# Nanobody design review: a DUF6794 domain-containing protein

Target, a DUF6794 domain-containing protein: MSDEKNTKLPETVDEAVSQILDGMSADDKKSLKNTQKKDLIKFHFGWGMGIRNGFGLWNPDSPLLKSMGEVHPDDASGVIIEAVWKKLQEK

Starting nanobody, numbered sequentially along its chain: QVQLQESGGGLVQPGGSLRLSCAASGFTLSDYYMRWYRQAPGEEREFVAFINQKSNLINYADSVKGRFTISRDNGKNTLYLQMNSLKPEDTAVYFCVANRYLSDPSWGQGTQVTVSS

Every structure and outcome described here was predicted, and none was measured.

## 1. Tyr101→Pro

With Tyr101→Pro in CDR3, the modelled interface improved, and this variant became the working design. The tyrosine had lain against target Ile20, Gly23, Met24 and Trp47. Proline kept only Met24 and Trp47, while binder Tyr33 gained a hydrogen bond to the target Trp47 backbone. Proline's compact, rigid ring may have steadied the loop and let its neighbours settle more closely.

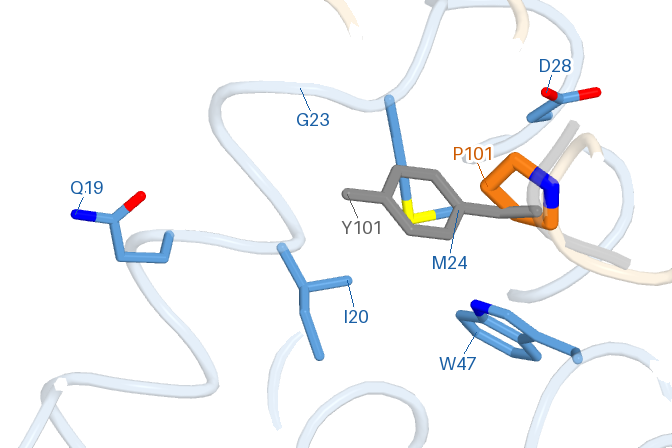
Tyr101→Pro, with the old side chain in gray, the new one in orange, and target residues including Met24 and Trp47 in blue. Here and below, any dashes link polar atoms that lie close in one sampled model; the text counts only contacts that most of the models share.

## 2. Leu57→Ile

Leu57→Ile in CDR2 scored below the working design and was dropped. Both side chains touched target Phe55, but isoleucine exchanged target Leu9 for Gln19. Trading a hydrophobic partner for a polar one may have been unfavorable in this background.

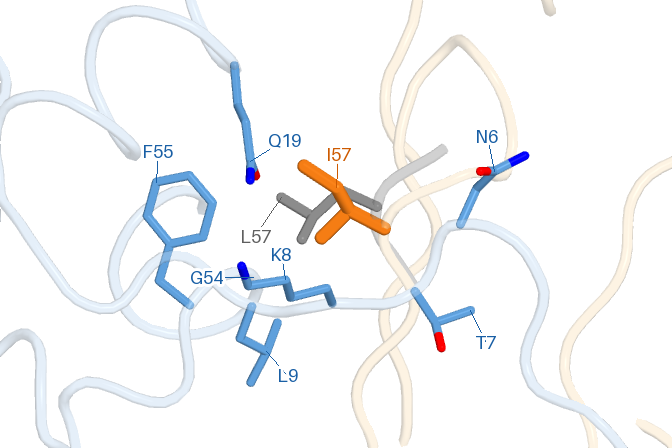
Leu57→Ile beside target Leu9, Gln19 and Phe55.

## 3. Phe50→Leu

The predicted effect of Phe50→Leu in CDR2 was strongly negative, so phenylalanine stayed. Leucine still met target Asn53 and Gly54. However, binder Tyr33 lost its hydrogen bond to the target Trp47 backbone, and binder Arg35 lost both its hydrogen bond and its packing with target Asn53. The broad aromatic ring probably supported the surrounding interface.

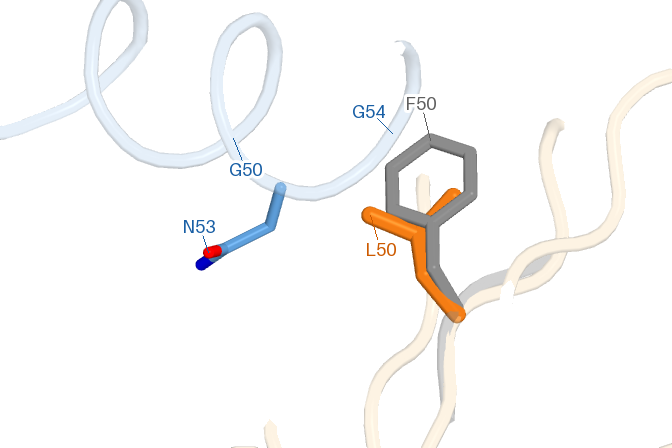
Phe50→Leu with target Gly50, Asn53 and Gly54.

## 4. Leu57→Phe

The modelled interface deteriorated with Leu57→Phe, which was not kept. The ring retained leucine's target partners, Leu9 and Phe55, and added Thr7, Pro10, Gln19 and Gly54. Elsewhere, binder Pro105 reached target Gly46, while binder Phe50 came away from target Asn53. Wider contact did not mean a better fit, perhaps because the extra bulk disturbed neighbouring residues.

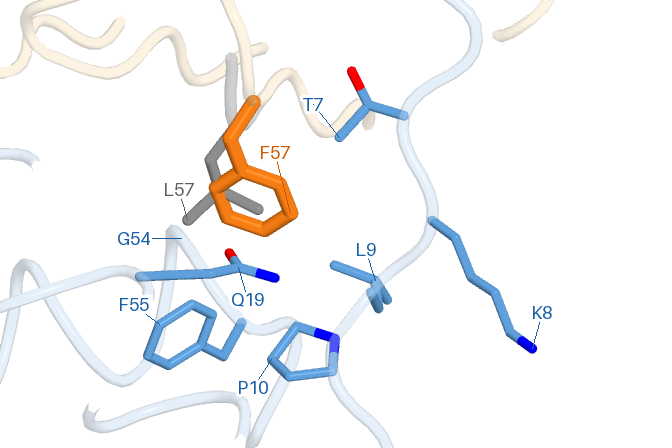
Leu57→Phe among target Thr7, Leu9, Pro10, Gln19 and Phe55.

## 5. Gln53→Ile

Gln53→Ile in CDR2 scored far below the working design and was discarded. Isoleucine remained against target Gly23 but could not reproduce glutamine's hydrogen bond to that backbone. Binder Tyr33 also lost its hold on target Trp47 and Gly50, suggesting that the glutamine amide helped position more than its own loop.

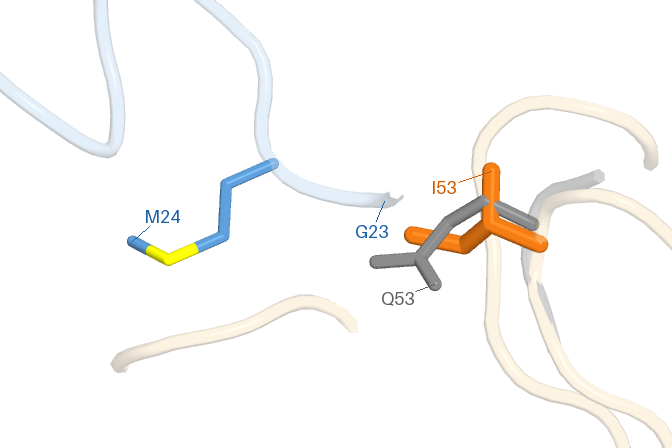
Gln53→Ile next to target Gly23 and Met24.

## 6. Pro101→Leu

Pro101→Leu made the modelled interface deteriorate sharply, and proline was retained. Where proline had touched target Met24 and Trp47, leucine met Asp28, Phe43 and Trp47. The nanobody shifted, and its Leu102 lost target Leu32 and Trp47. The new leucine may have competed with its neighbour for the same hydrophobic patch.

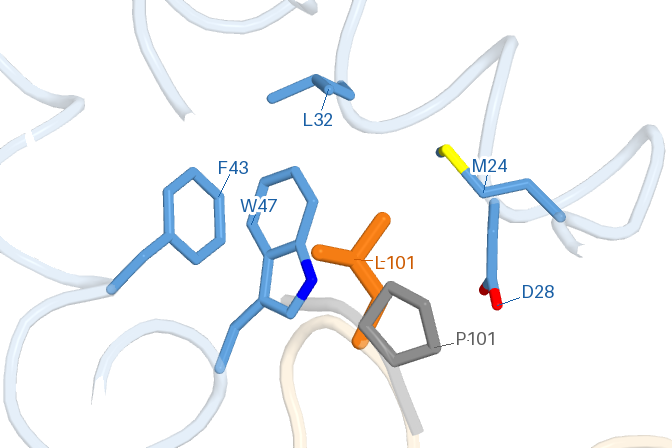
Pro101→Leu with target Met24, Asp28, Phe43 and Trp47.

## 7. Tyr33→Trp + Leu57→Ile + Asn99→Gln + Leu102→Met

Together, Tyr33→Trp + Leu57→Ile + Asn99→Gln + Leu102→Met had a positive predicted effect, and all four entered the working design. In CDR1, tryptophan gave up tyrosine's hydrogen bond but extended its packing from target Trp47 and Gly50 to Ile20, Ile51 and Phe55, a nonpolar surface suited to a large indole. In CDR3, Asn99 had only grazed the target, whereas the longer glutamine hydrogen-bonded to the target Gly46 backbone.

Binder Met102 kept leucine's partners and added target Asp28. Binder Ile57 held target Leu9 and exchanged Phe55 for Pro10 and Gln19, while binder Arg35 and Phe50 lost their hold on target Asn53. No single mutation could be credited, and Leu57→Ile alone had been unfavorable.

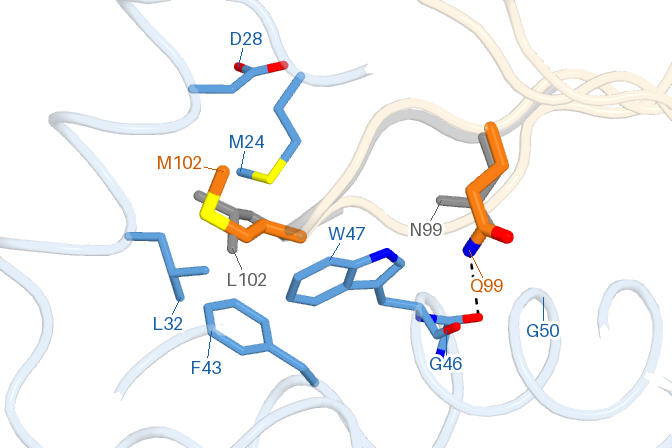
Leu102→Met and Asn99→Gln with target Asp28, Leu32, Phe43, Gly46 and Trp47.

## 8. Trp33→Phe + Arg35→Leu + Ile57→Leu + Asn59→Asp

The variant Trp33→Phe + Arg35→Leu + Ile57→Leu + Asn59→Asp scored far below the working design and was set aside. Binder Phe33 only skimmed the patch that tryptophan had covered, and Leu35, like the arginine, made little contact. In CDR2, Leu57 traded target Gln19 for Phe55. Binder Asp59 stayed on target Leu9 but, lacking an amide donor, lost the hydrogen bond to the target Asn53 backbone.

Binder Gln99 also exchanged its bond to target Gly46 for packing against Trp47. The losses at binder positions 33 and 59 were plausible causes, though neither was isolated here.

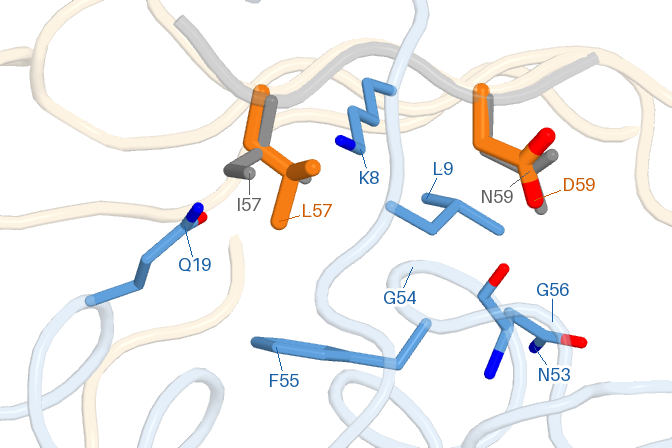
Ile57→Leu and Asn59→Asp near target Leu9, Gln19, Asn53 and Phe55.

## 9. Asn59→Ile

Asn59→Ile had a strongly negative predicted effect and was rejected. Isoleucine kept target Leu9 and added Gly54 and Trp58, and binder Arg35 regained contact with target Asn53. The hydrogen bond to the target Asn53 backbone disappeared, however, and the added packing apparently could not replace it.

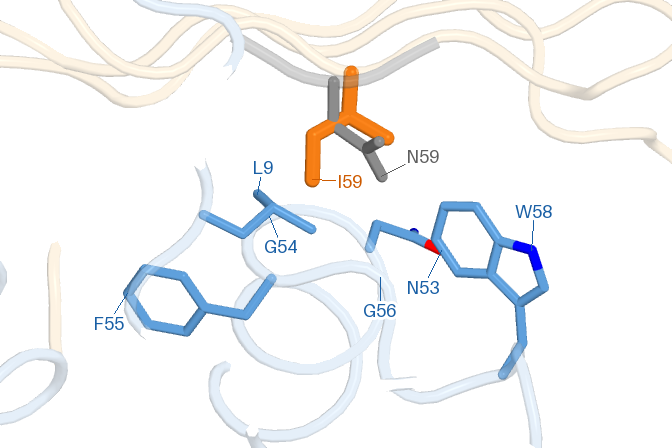
Asn59→Ile with target Leu9, Asn53, Gly54 and Trp58.

## 10. Phe50→Ile + Gln53→Ser + Ser55→His + Gln99→Glu

With Phe50→Ile + Gln53→Ser + Ser55→His + Gln99→Glu, the modelled interface deteriorated greatly, and none was carried forward. Binder Ile50 still touched target Gly54, but the short Ser53 lost glutamine's bond and packing with target Gly23. Binder His55, replacing a serine with no stable partner, bonded to the target Gln19 backbone and lay against Gln19, Ile20 and Gly23. Binder Glu99 bonded to the backbone of target Trp47 instead of Gly46.

Binder Trp33 also lost target Trp47, and binder Lys54 lost its salt bridge to target Asp22. The losses seemed to outweigh the new contacts, but could not be assigned to one mutation.

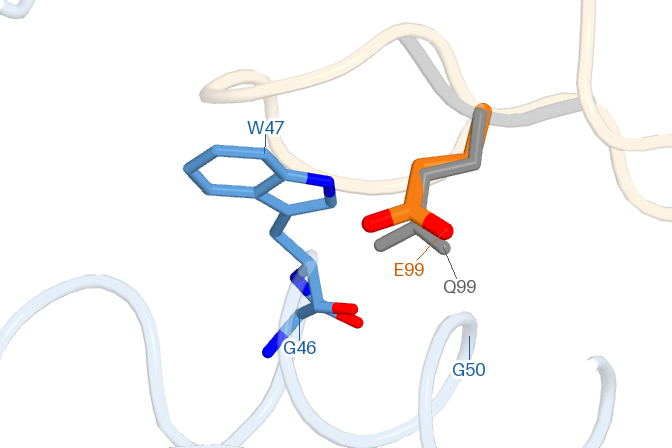
Gln99→Glu beside target Gly46, Trp47 and Gly50.

## 11. Asn52→Ala + Asn56→Asp + Ile58→Pro + Pro101→Tyr

Asn52→Ala + Asn56→Asp + Ile58→Pro + Pro101→Tyr scored far below the working design and was abandoned. The three CDR2 residues had only brushed the target, while Pro101 had rested on target Met24 and Trp47. The variant could not be placed reliably, so no new contacts explained the result. Proline at position 58 might have distorted the binder backbone.

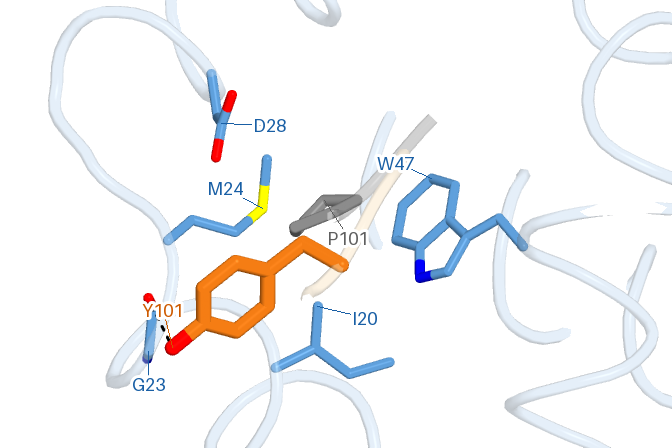
Pro101→Tyr with target Ile20, Gly23, Met24 and Trp47.

## 12. Trp33→Glu

The predicted effect of Trp33→Glu was negative, and tryptophan remained. Glutamate found no lasting partner, giving up target Ile20, Trp47, Gly50, Ile51 and Phe55. Binder Arg35 gained target Gly50, but binder Gln99 lost its bond to target Gly46. A charged carboxylate was probably a poor match for this hydrophobic patch.

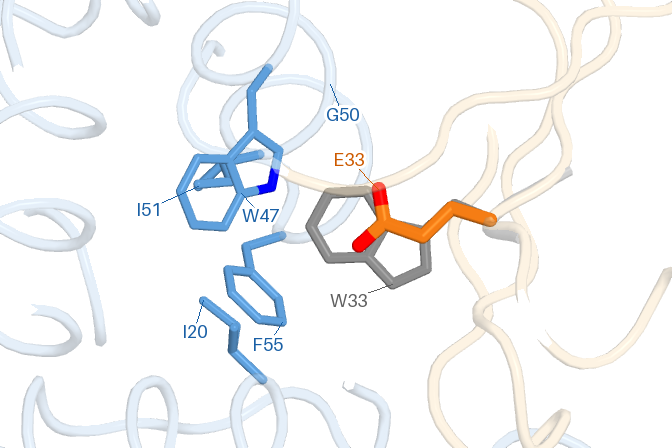
Trp33→Glu with target Ile20, Trp47, Gly50, Ile51 and Phe55.

## 13. Arg35→Ser

Arg35→Ser in CDR1 scored above the working design and replaced it. Arginine had only grazed target Met49, Gly50 and Asn53, and serine made no persistent contact. The gains lay elsewhere: binder Asn56 hydrogen-bonded to target Gln19, and binder Ile58 settled against target Thr7. Removing a long, charged, underused side chain may have let CDR2 sit better.

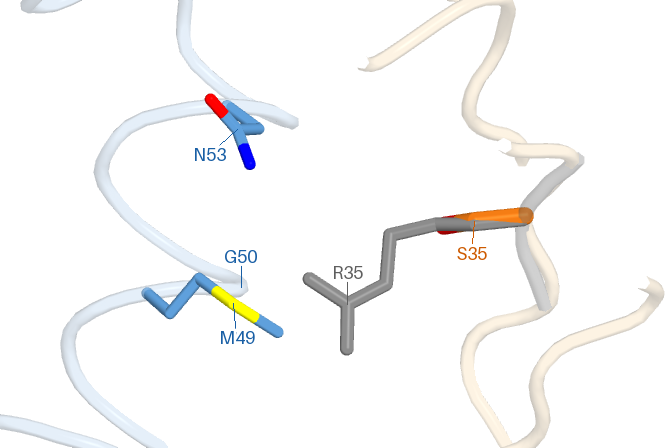
Arg35→Ser near target Met49, Gly50 and Asn53.

## 14. Ile57→Phe

The modelled interface deteriorated with Ile57→Phe, so isoleucine stayed. Phenylalanine kept target Pro10 and Phe55, swapped Gln19 for Leu9, and formed a main-chain hydrogen bond with the target Asn6 backbone. Binder Lys54 engaged target Asp22 more fully, but binder Asn56 lost its bond to target Gln19. As in variant 4, the ring seemed to gain contacts at a neighbour's expense.

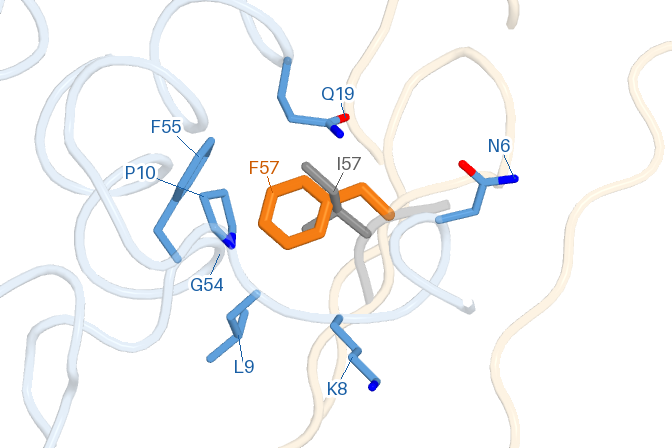
Ile57→Phe among target Asn6, Leu9, Pro10, Gln19 and Phe55.

## 15. Ser55→Gly

Ser55→Gly in CDR2 scored about level with the working design and was not adopted. Serine had only brushed target Thr7, and glycine had no stable partner. Binder Pro105 lost target Gly46 at no evident cost. The serine side chain appeared to contribute little.

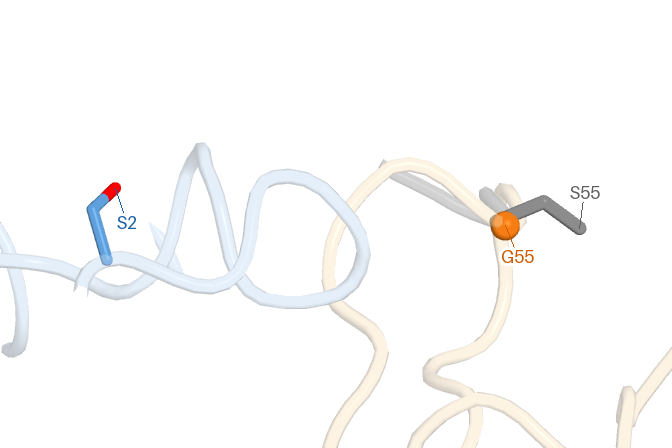
Ser55→Gly with target Ser2.

## 16. Met102→Leu

The predicted effect of Met102→Leu in CDR3 was roughly neutral, and methionine was kept. Both residues lay against target Asp28, Ser31, Leu32, Phe43 and Trp47. The patch seemed to accept either hydrophobic side chain, suggesting that methionine had not driven the gain in variant 7.

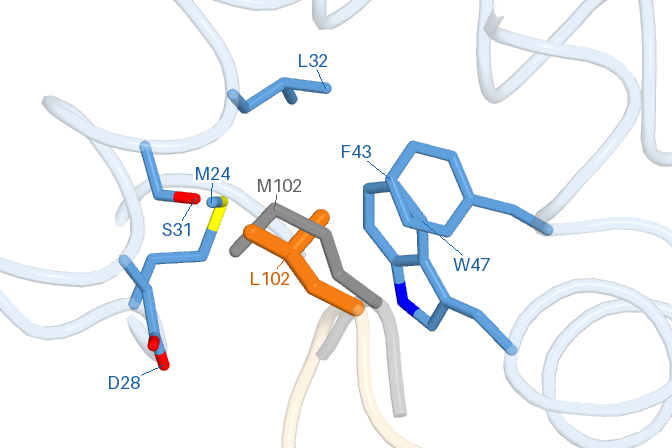
Met102→Leu with target Asp28, Ser31, Leu32, Phe43 and Trp47.

## The final design and what the target wants

Variant 13 was the best overall, scoring far above the start with a confidently predicted interface. It carried Tyr33→Trp + Arg35→Ser + Leu57→Ile + Asn99→Gln + Tyr101→Pro + Leu102→Met.

Final sequence: QVQLQESGGGLVQPGGSLRLSCAASGFTLSDYWMSWYRQAPGEEREFVAFINQKSNIINYADSVKGRFTISRDNGKNTLYLQMNSLKPEDTAVYFCVAQRPMSDPSWGQGTQVTVSS

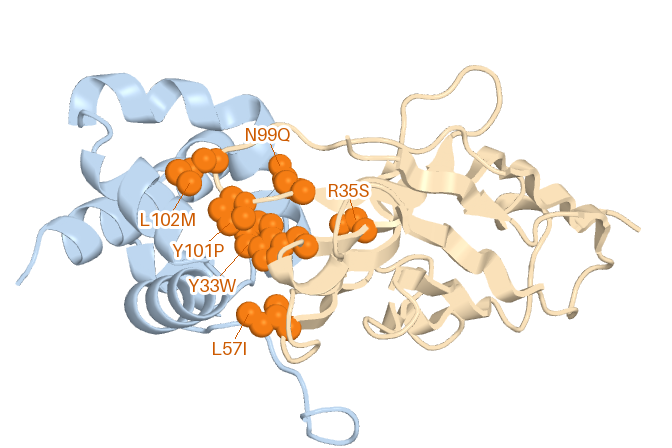
The final complex, with the target in pale blue, the binder in pale orange, and side chains that differ from the start as orange spheres.

The predictions favored hydrophobic coverage around target Trp47: tryptophan at binder position 33, proline at 101, and methionine or leucine at 102. Around that core, they favored aromatic Phe50 and binder amides that bonded to the target backbone, namely Gln53 to Gly23, Asn59 to Asn53 and, less certainly, Gln99 to Gly46. Small serine was preferred to arginine at position 35. Binder Lys54 and Arg100 formed salt bridges with target Asp22 and Asp28, though neither was varied.

The predictions argued against a negative charge at binder position 33, leucine at 50 or 101, and isoleucine in place of the amides at 53 and 59. At position 57 they preferred an aliphatic side chain to phenylalanine, with leucine ahead of isoleucine in the only isolated comparison. Overall, they favored preserving the anchoring hydrogen bonds and neighbouring contacts over simply touching more of the target.